Interviewer: This site on the RNA polymerase subunit Rpo5 from Pyrobaculum aerophilum mixes tryptophans and prolines with arginines, so a nanobody must cover nonpolar rings while accommodating positive charges.

The target is: MSRISLGVKEVTVIPREEAKELLKRMKLRPWQLPWIRASDPLAQKAGAKPGDVLKIVRESPTAGEAVVYRLVVPG

The starting nanobody is: QWQLVESGGGLVQAGGSLRLSCTASGFTLSRHGTGWYRQTAGNEREWVAFITEGGKLYYADSVKGRFTISRDNAKNTVYLQMNSLKPEDTAVYYCAAHSDETDIPSWGQGTPVTVSS

This is the structural model for those sequences.
Amino acid sequence: MSRISLGVKEVTVIPREEAKELLKRMKLRPWQLPWIRASDPLAQKAGAKPGDVLKIVRESPTAGEAVVYRLVVPG
Amino acid sequence: QWQLVESGGGLVQAGGSLRLSCTASGFTLSRHGTGWYRQTAGNEREWVAFITEGGKLYYADSVKGRFTISRDNAKNTVYLQMNSLKPEDTAVYYCAAHSDETDIPSWGQGTPVTVSS
Repeated sequence: MSRISLGVKEVTVIPREEAKELLKRMKLRPWQLPWIRASDPLAQKAGAKPGDVLKIVRESPTAGEAVVYRLVVPG
Repeated sequence: QWQLVESGGGLVQAGGSLRLSCTASGFTLSRHGTGWYRQTAGNEREWVAFITEGGKLYYADSVKGRFTISRDNAKNTVYLQMNSLKPEDTAVYYCAAHSDETDIPSWGQGTPVTVSS
């Protein structure tokens, strides 16, 4: 289990069009996101392929939960 | 500070070949996953080829069999050998390396490739 997966409540692949619109509102492009390897257990659990954007919902001691996004890369 | 510099782009006729280079300074490329991406106007960057720290190679389906990624550790350089070029390979090509601490990629400036019919 990688450090990324600690406290994970949910992991999903965001549809391509939805990811584009979401990231545009955040003033980000998908390629500016932190990477996650396709071989990572979280990426495998979600069925992610290189090029996908992965949404990770984690437990947060202060906020209840936190949402992070990563770009899936080969590896 | 991490820097990546791409070179080798240019104008080439369909069926031709080009070799792109990506030279790193400030870090050792072989300790990081490194990839080539390309971007056409109005579109997002798309991965093309990737080489892992351990030397495992990955290719997008659209370039498989025509492009080869390789690494020269002594020169701290990653190459993309592009053969049998097609007009649809026209793009700006970027090199990127993965930071193990933050997972945020470092990118080069890009090198334009134009494939004429």

How do they meet?

Designer: All structures and outcomes here are computed, not measured, and may be mistaken. Numbering runs sequentially along each chain, with no antibody scheme. The binder's Tyr37, Phe50, Ala96, His98 and Pro105 surround target Trp35. Binder Glu44, Glu53 and Asp103 form salt bridges with target Arg29, Arg37 and Arg70, respectively. Each round makes swaps in the parent, the best design so far.

Interviewer: What does G33D+F50L+A97M do, with a swap in each CDR loop?

Designer: The model makes binding far less likely. In the parent, Phe50 rests against target Trp35, Arg37 and Pro74, while Gly33 and Ala97 only graze the site. The variant has no reliable placement, so contacts cannot tell us which swap is responsible.

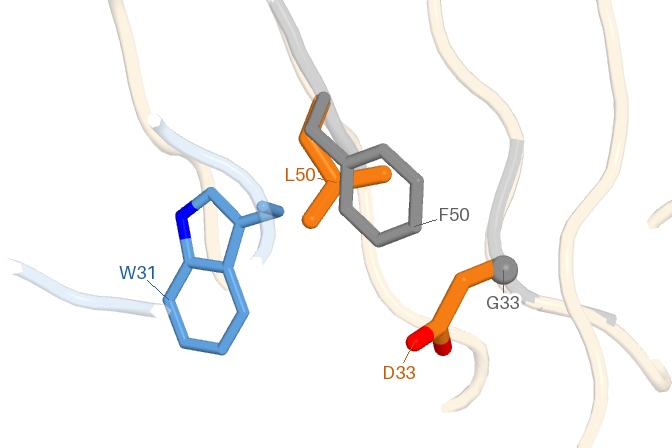
F50L and G33D appear with target Trp31, the old binder overlaid on the new pose, with old side chains gray, new ones orange and target residues blue. The close-ups each come from a single predicted structure, whose polar contacts are dashed; the description keeps to bonds found in a majority of the models.

Interviewer: And H98V+I104E, in CDR3?

Designer: It is much less likely to bind, by the model, and its pose is uncertain. The parent's His98 lies against target Trp35, and its Ile104 against target Pro34. A carboxylate may be a poor partner for that proline ring, though neither swap is isolated.

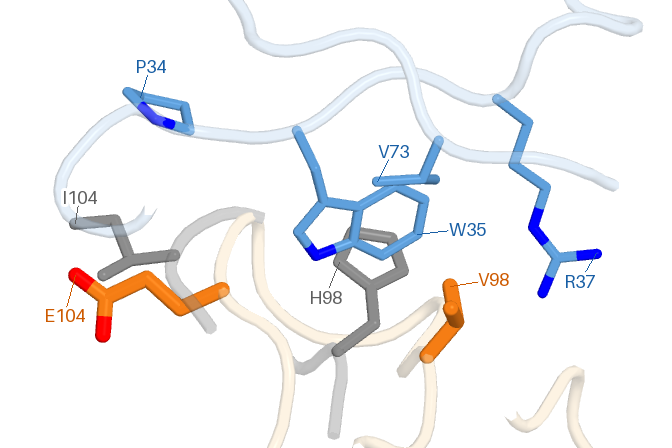
H98V and I104E are shown with target Pro34, Trp35, Arg37 and Val73.

Interviewer: What about F50W+H98M+D103E?

Designer: Binding is predicted to be less likely. All the replaced residues contact target Trp35, Asp103 through a hydrogen bond between backbones. Reshaping them together may disturb that fit, but no dependable pose emerges to confirm it.

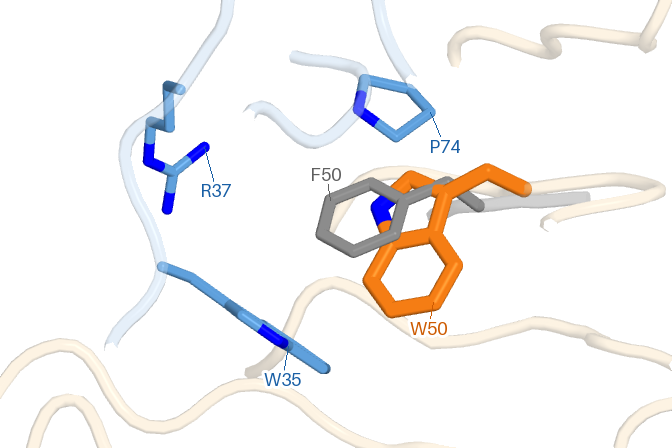
F50W is shown with target Trp35, Arg37 and Pro74.

Interviewer: How does T52D+I104L fare?

Designer: The modelled chance of binding falls steeply. Binder Thr52, in CDR2, only brushes target Arg37 and Gly75, and leucine preserves the nonpolar character of Ile104 beside target Pro34. With the variant's placement unresolved, the size of the drop goes unexplained.

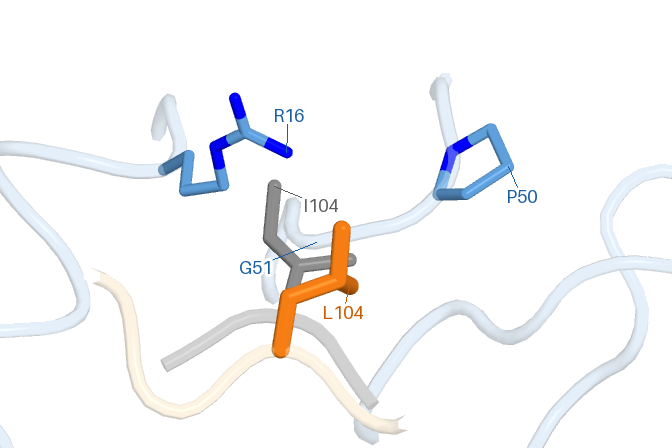
I104L appears with target Arg16, Pro50 and Gly51, the old binder overlaid on the new pose.

Interviewer: What happens with H98Y+D100E in CDR3?

Designer: It is about as likely to bind, by the model, so the starting design remains the parent. Binder Tyr98 still meets target Trp35. Unlike the unengaged Asp100, Glu100 makes a salt bridge with target Arg37 and a backbone hydrogen bond to target Arg3. Losses may offset this, including the hydrogen bond from binder Trp107 to the backbone of target Trp31.

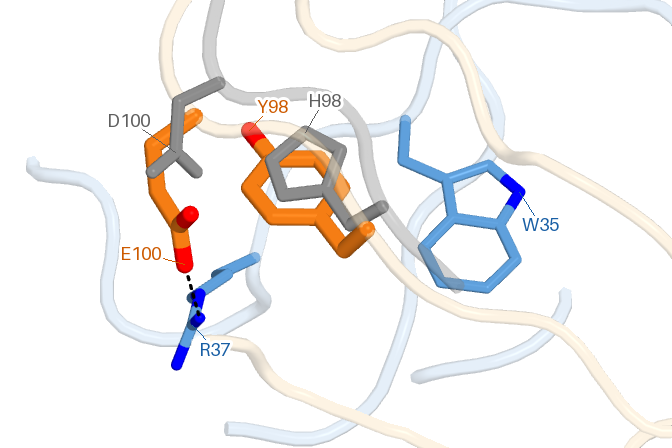
H98Y and D100E are shown with target Trp35 and Arg37.

Interviewer: And T52Q+H98W+I104M?

Designer: The model finds it far less likely to bind and cannot place it with confidence. Tryptophan might crowd target Trp35 where binder His98 fits, or flexible methionine might cover target Pro34 less well than isoleucine. Glutamine at peripheral position 52 could also contribute.

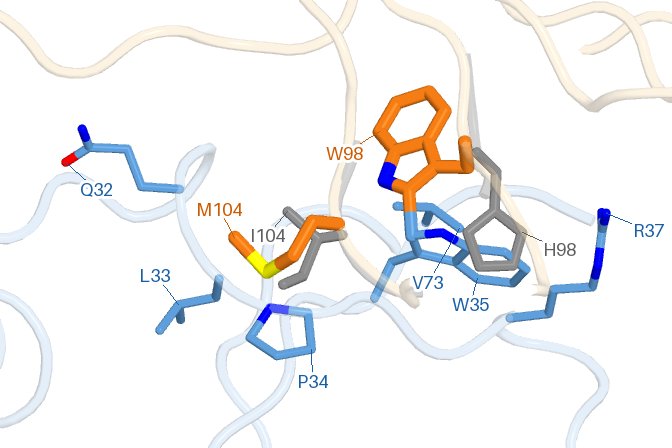
I104M and H98W are shown with target Gln32, Leu33, Pro34, Trp35, Arg37 and Val73.

Interviewer: What does F50V do alone, in CDR2?

Designer: Binding becomes far more likely, by the model, and this is the new parent. The smaller valine keeps target Pro74 but releases Trp35 and Arg37. Binder His98 now lies against that arginine, Asp100 forms a salt bridge with it, and Trp107 reaches target Trp35 while losing its Trp31 hydrogen bond. Removing the ring may give CDR3 room to settle.

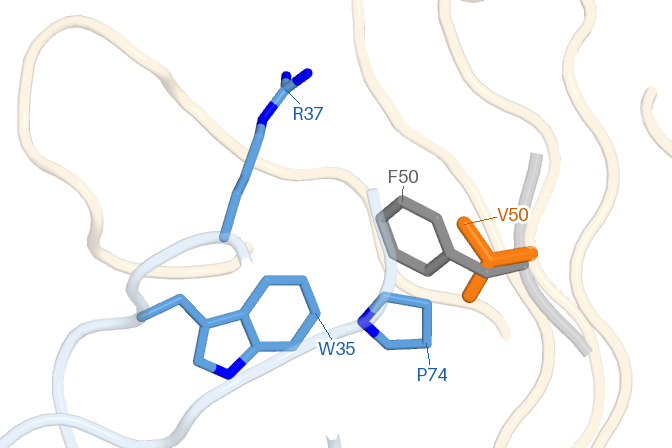
F50V is shown with target Trp35, Arg37 and Pro74.

Interviewer: From there, what about R31D+D103E?

Designer: That pair is predicted to be much less likely to bind. Binder position 31, in CDR1, has no lasting contact either way. Glu103 retains the links to target Trp35 and Arg70 but loses the salt bridge this parent makes with Arg3. Binder His98 and Asp100 also leave target Arg37. The longer acid may shift CDR3, though the charge reversal could matter too.

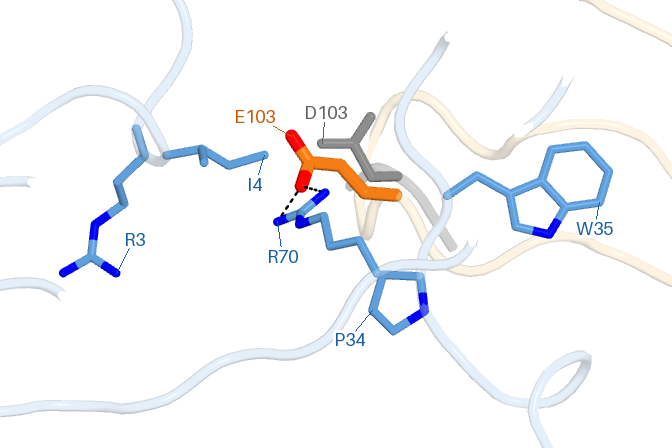
D103E is shown with target Arg3, Ile4, Pro34, Trp35 and Arg70.

Interviewer: And E101Q, in CDR3?

Designer: The model rates it less likely to bind. Binder Glu101 skims target Arg3, whereas neutral glutamine has no consistent partner, and contact with target Pro34 passes from binder Ile104 to Asp103. These small shifts offer no clear explanation.

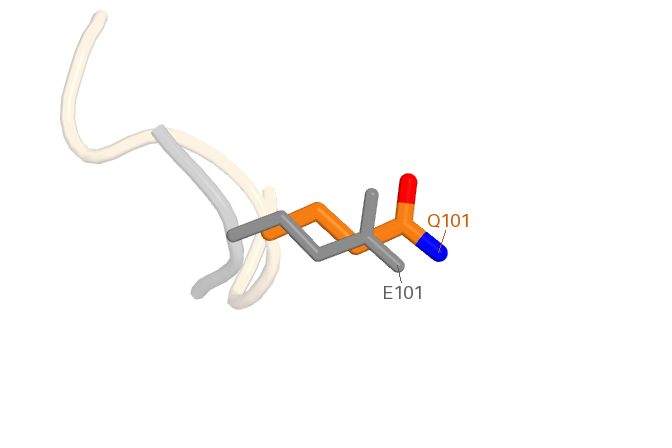
E101Q is shown with no target residue near enough to draw.

Interviewer: What comes of G33L+E101Y?

Designer: It is slightly more likely to bind, by the model, and both swaps carry forward. In CDR1, Leu33 rests on target Arg37, which glycine hardly reaches, while binder His98 leaves that arginine. Binder Trp107 regains its hydrogen bond to target Trp31. Tyr101 only skims target Arg3, suggesting that position need not be acidic, but neither swap can take sole credit.

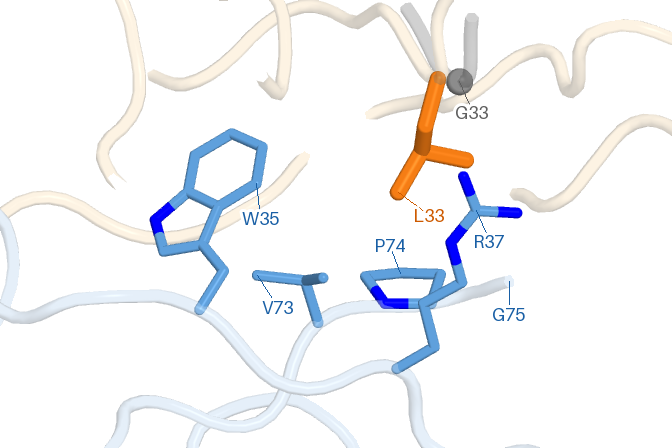
G33L is shown with target Trp35, Arg37, Val73, Pro74 and Gly75.

Interviewer: How about E53Q+D103Y, in CDR2 and CDR3?

Designer: The predicted likelihood of binding drops sharply, leaving no trustworthy pose. The parent's Glu53 pairs with target Arg37, and its Asp103 with target Arg3 and Arg70. Neutral replacements cannot form those salt bridges, a plausible cause, although their separate costs are unknown.

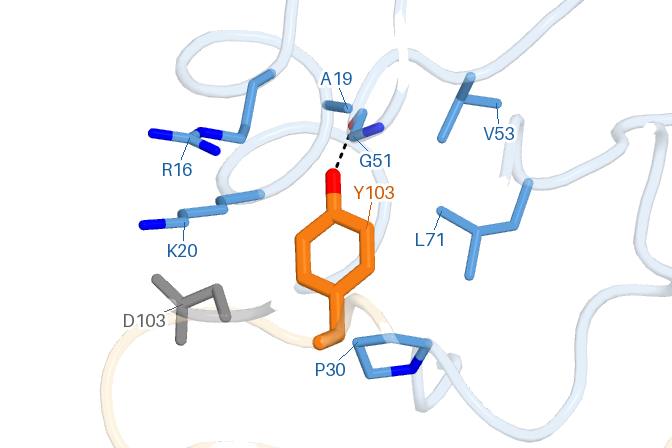
D103Y appears with target Arg16, Ala19, Lys20, Pro30, Gly51, Val53 and Leu71, the old binder overlaid on the new pose.

Interviewer: What about D103E by itself?

Designer: By the model, it is less likely to bind. Glutamate keeps the backbone bond to target Trp35 and the Arg70 salt bridge, but loses the Arg3 bridge and close packing against Arg70. Binder Ile104 also leaves target Pro34. Since charge is unchanged, aspartate's shorter reach seems to matter.

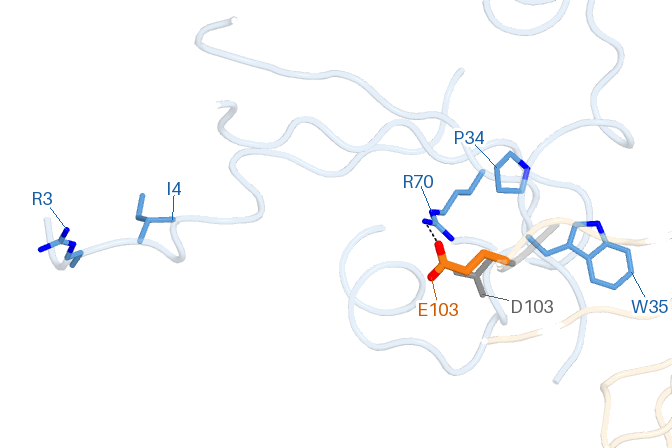
D103E is shown with target Arg3, Ile4, Pro34, Trp35 and Arg70.

Interviewer: And next door, I104V?

Designer: This lowers the modelled likelihood of binding. Valine still touches target Pro34, but binder Asp100 loses its links to target Arg3 and Arg37, and Asp103 its bridge to Arg3. Trimming one carbon may reposition the loop that carries those acids.

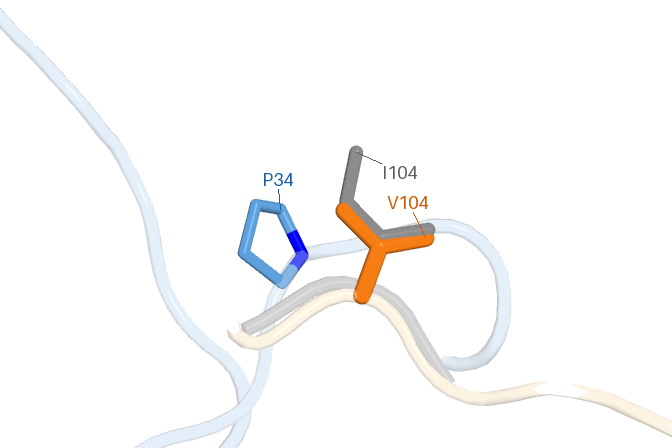
I104V is shown with target Pro34.

Interviewer: What does I104W do?

Designer: The predicted chance of binding is essentially unchanged, so the parent stays. The larger ring covers the target's Leu33 as well as Pro34, and binder His98 gains a hydrogen bond to target Trp35. However, binder Tyr37 and Ala96 come away from that tryptophan, so gains and losses appear to cancel.

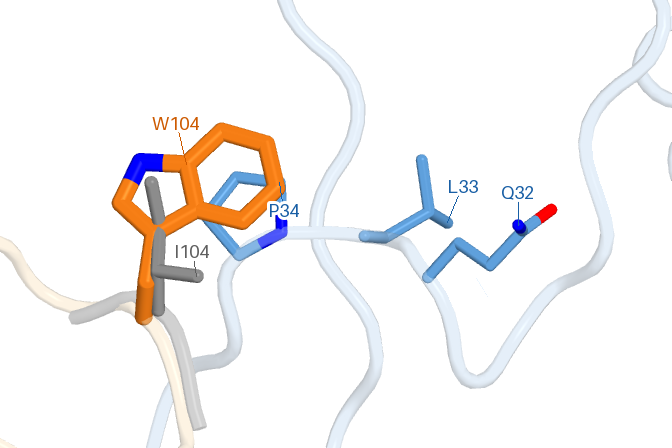
I104W is shown with target Gln32, Leu33 and Pro34.

Interviewer: And A96V, at the base of CDR3?

Designer: The model finds binding about equally likely, and the swap is not kept. Val96 loses alanine's contact with target Trp35, and binder Tyr37 withdraws too. Binder Leu33 and His98 instead pick up target Val73, which suggests a rearrangement without net benefit.

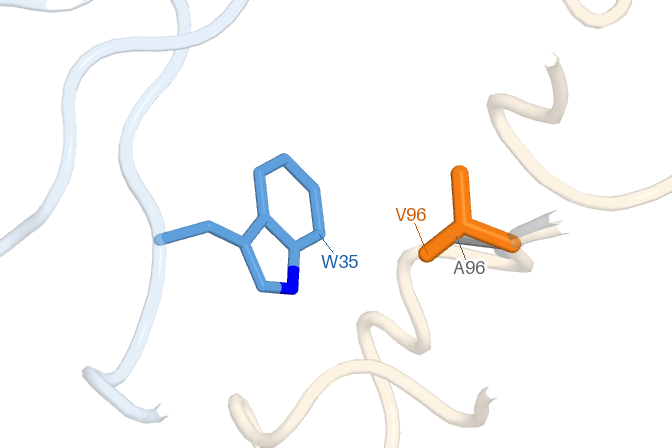
A96V is shown with target Trp35.

Interviewer: What happens with V50F+H98S+I104R?

Designer: It is more likely to bind, by the model, and becomes the parent. Restored Phe50 reaches target Trp35 and Val73 as well as Pro74, and Ser98 keeps the Trp35 contact. Arg104 still lies along target Pro34 and adds a hydrogen bond to the backbone of target Gln32, although binder Asp100 loses its links. A small residue at 98 may make room for phenylalanine, which would reconcile this with the F50V round, but no swap is isolated.

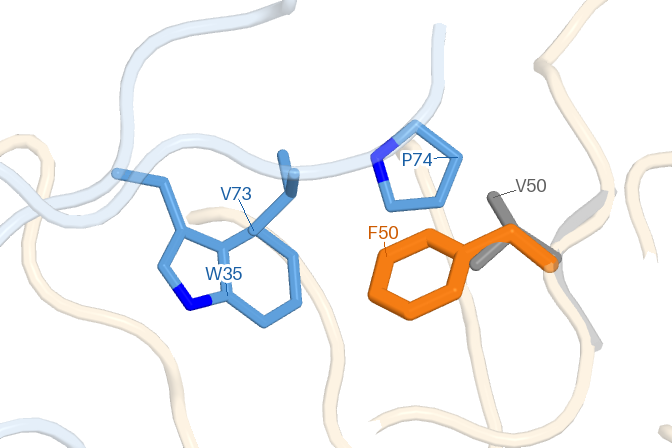
V50F is shown with target Trp35, Val73 and Pro74.

Interviewer: How does L33R fare, in the binder's CDR1?

Designer: Binding is less likely in the prediction, so leucine stays. Arginine keeps leucine's packing against target Trp35 and Arg37 and adds a hydrogen bond to the backbone of target Pro74, but puts positive charge beside Arg37. Binder Tyr101 gains contacts, while Asp103 loses its hold on target Trp35 and Arg70. Repulsion may be shifting the interface.

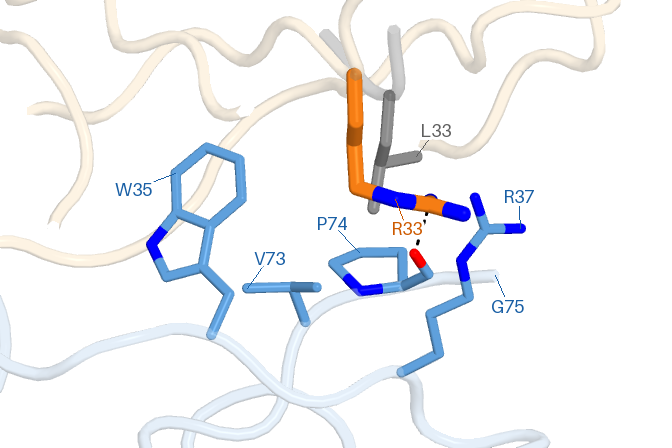
L33R is shown with target Trp35, Arg37, Val73, Pro74 and Gly75.

Interviewer: Which design comes out best overall?

Designer: The one carrying G33L+H98S+E101Y+I104R, with position 50 back to phenylalanine. By the model it is far more likely to bind than the start, with moderate confidence in its interface.

Its sequence is: QWQLVESGGGLVQAGGSLRLSCTASGFTLSRHLTGWYRQTAGNEREWVAFITEGGKLYYADSVKGRFTISRDNAKNTVYLQMNSLKPEDTAVYYCAASSDYTDRPSWGQGTPVTVSS

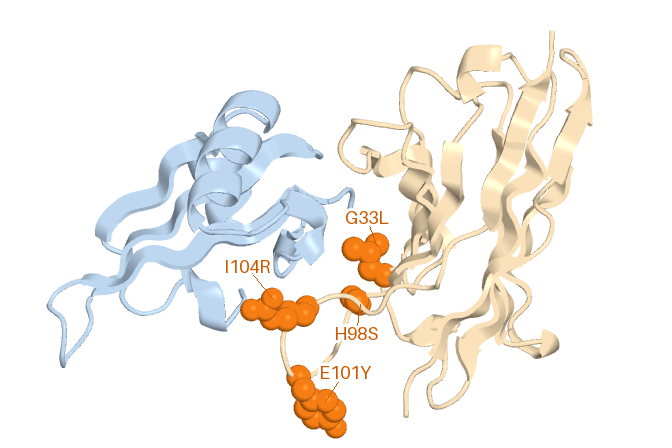
The whole final complex is shown with the target pale blue, the binder pale orange and side chains that differ from the start as orange spheres.

Interviewer: So what does this target want from a binder?

Designer: The predictions favor a largely nonpolar cradle for target Trp35, built from binder Leu33, Tyr37, Phe50, Ala96, Ser98 and Pro105. Around it, binder Arg45 and Trp107 cover target Trp31, while Trp47 and Tyr58 cover target Pro74. Acids at binder positions 44, 46, 53 and 103 answer the target's arginines, with the short aspartate preferred at 103, where the backbones also pair.

Size at binder positions 50 and 98 seems best chosen jointly: valine with histidine, or phenylalanine with serine in the company of Arg104. Position 104 appears to need enough side chain to cover target Pro34, and arginine can also reach the nearby backbone. The predictions argue against shortening 104 to valine, lengthening Asp103, putting glutamine at 101, neutralizing 53 and 103 together, or placing positive charge at binder position 33 beside target Arg37.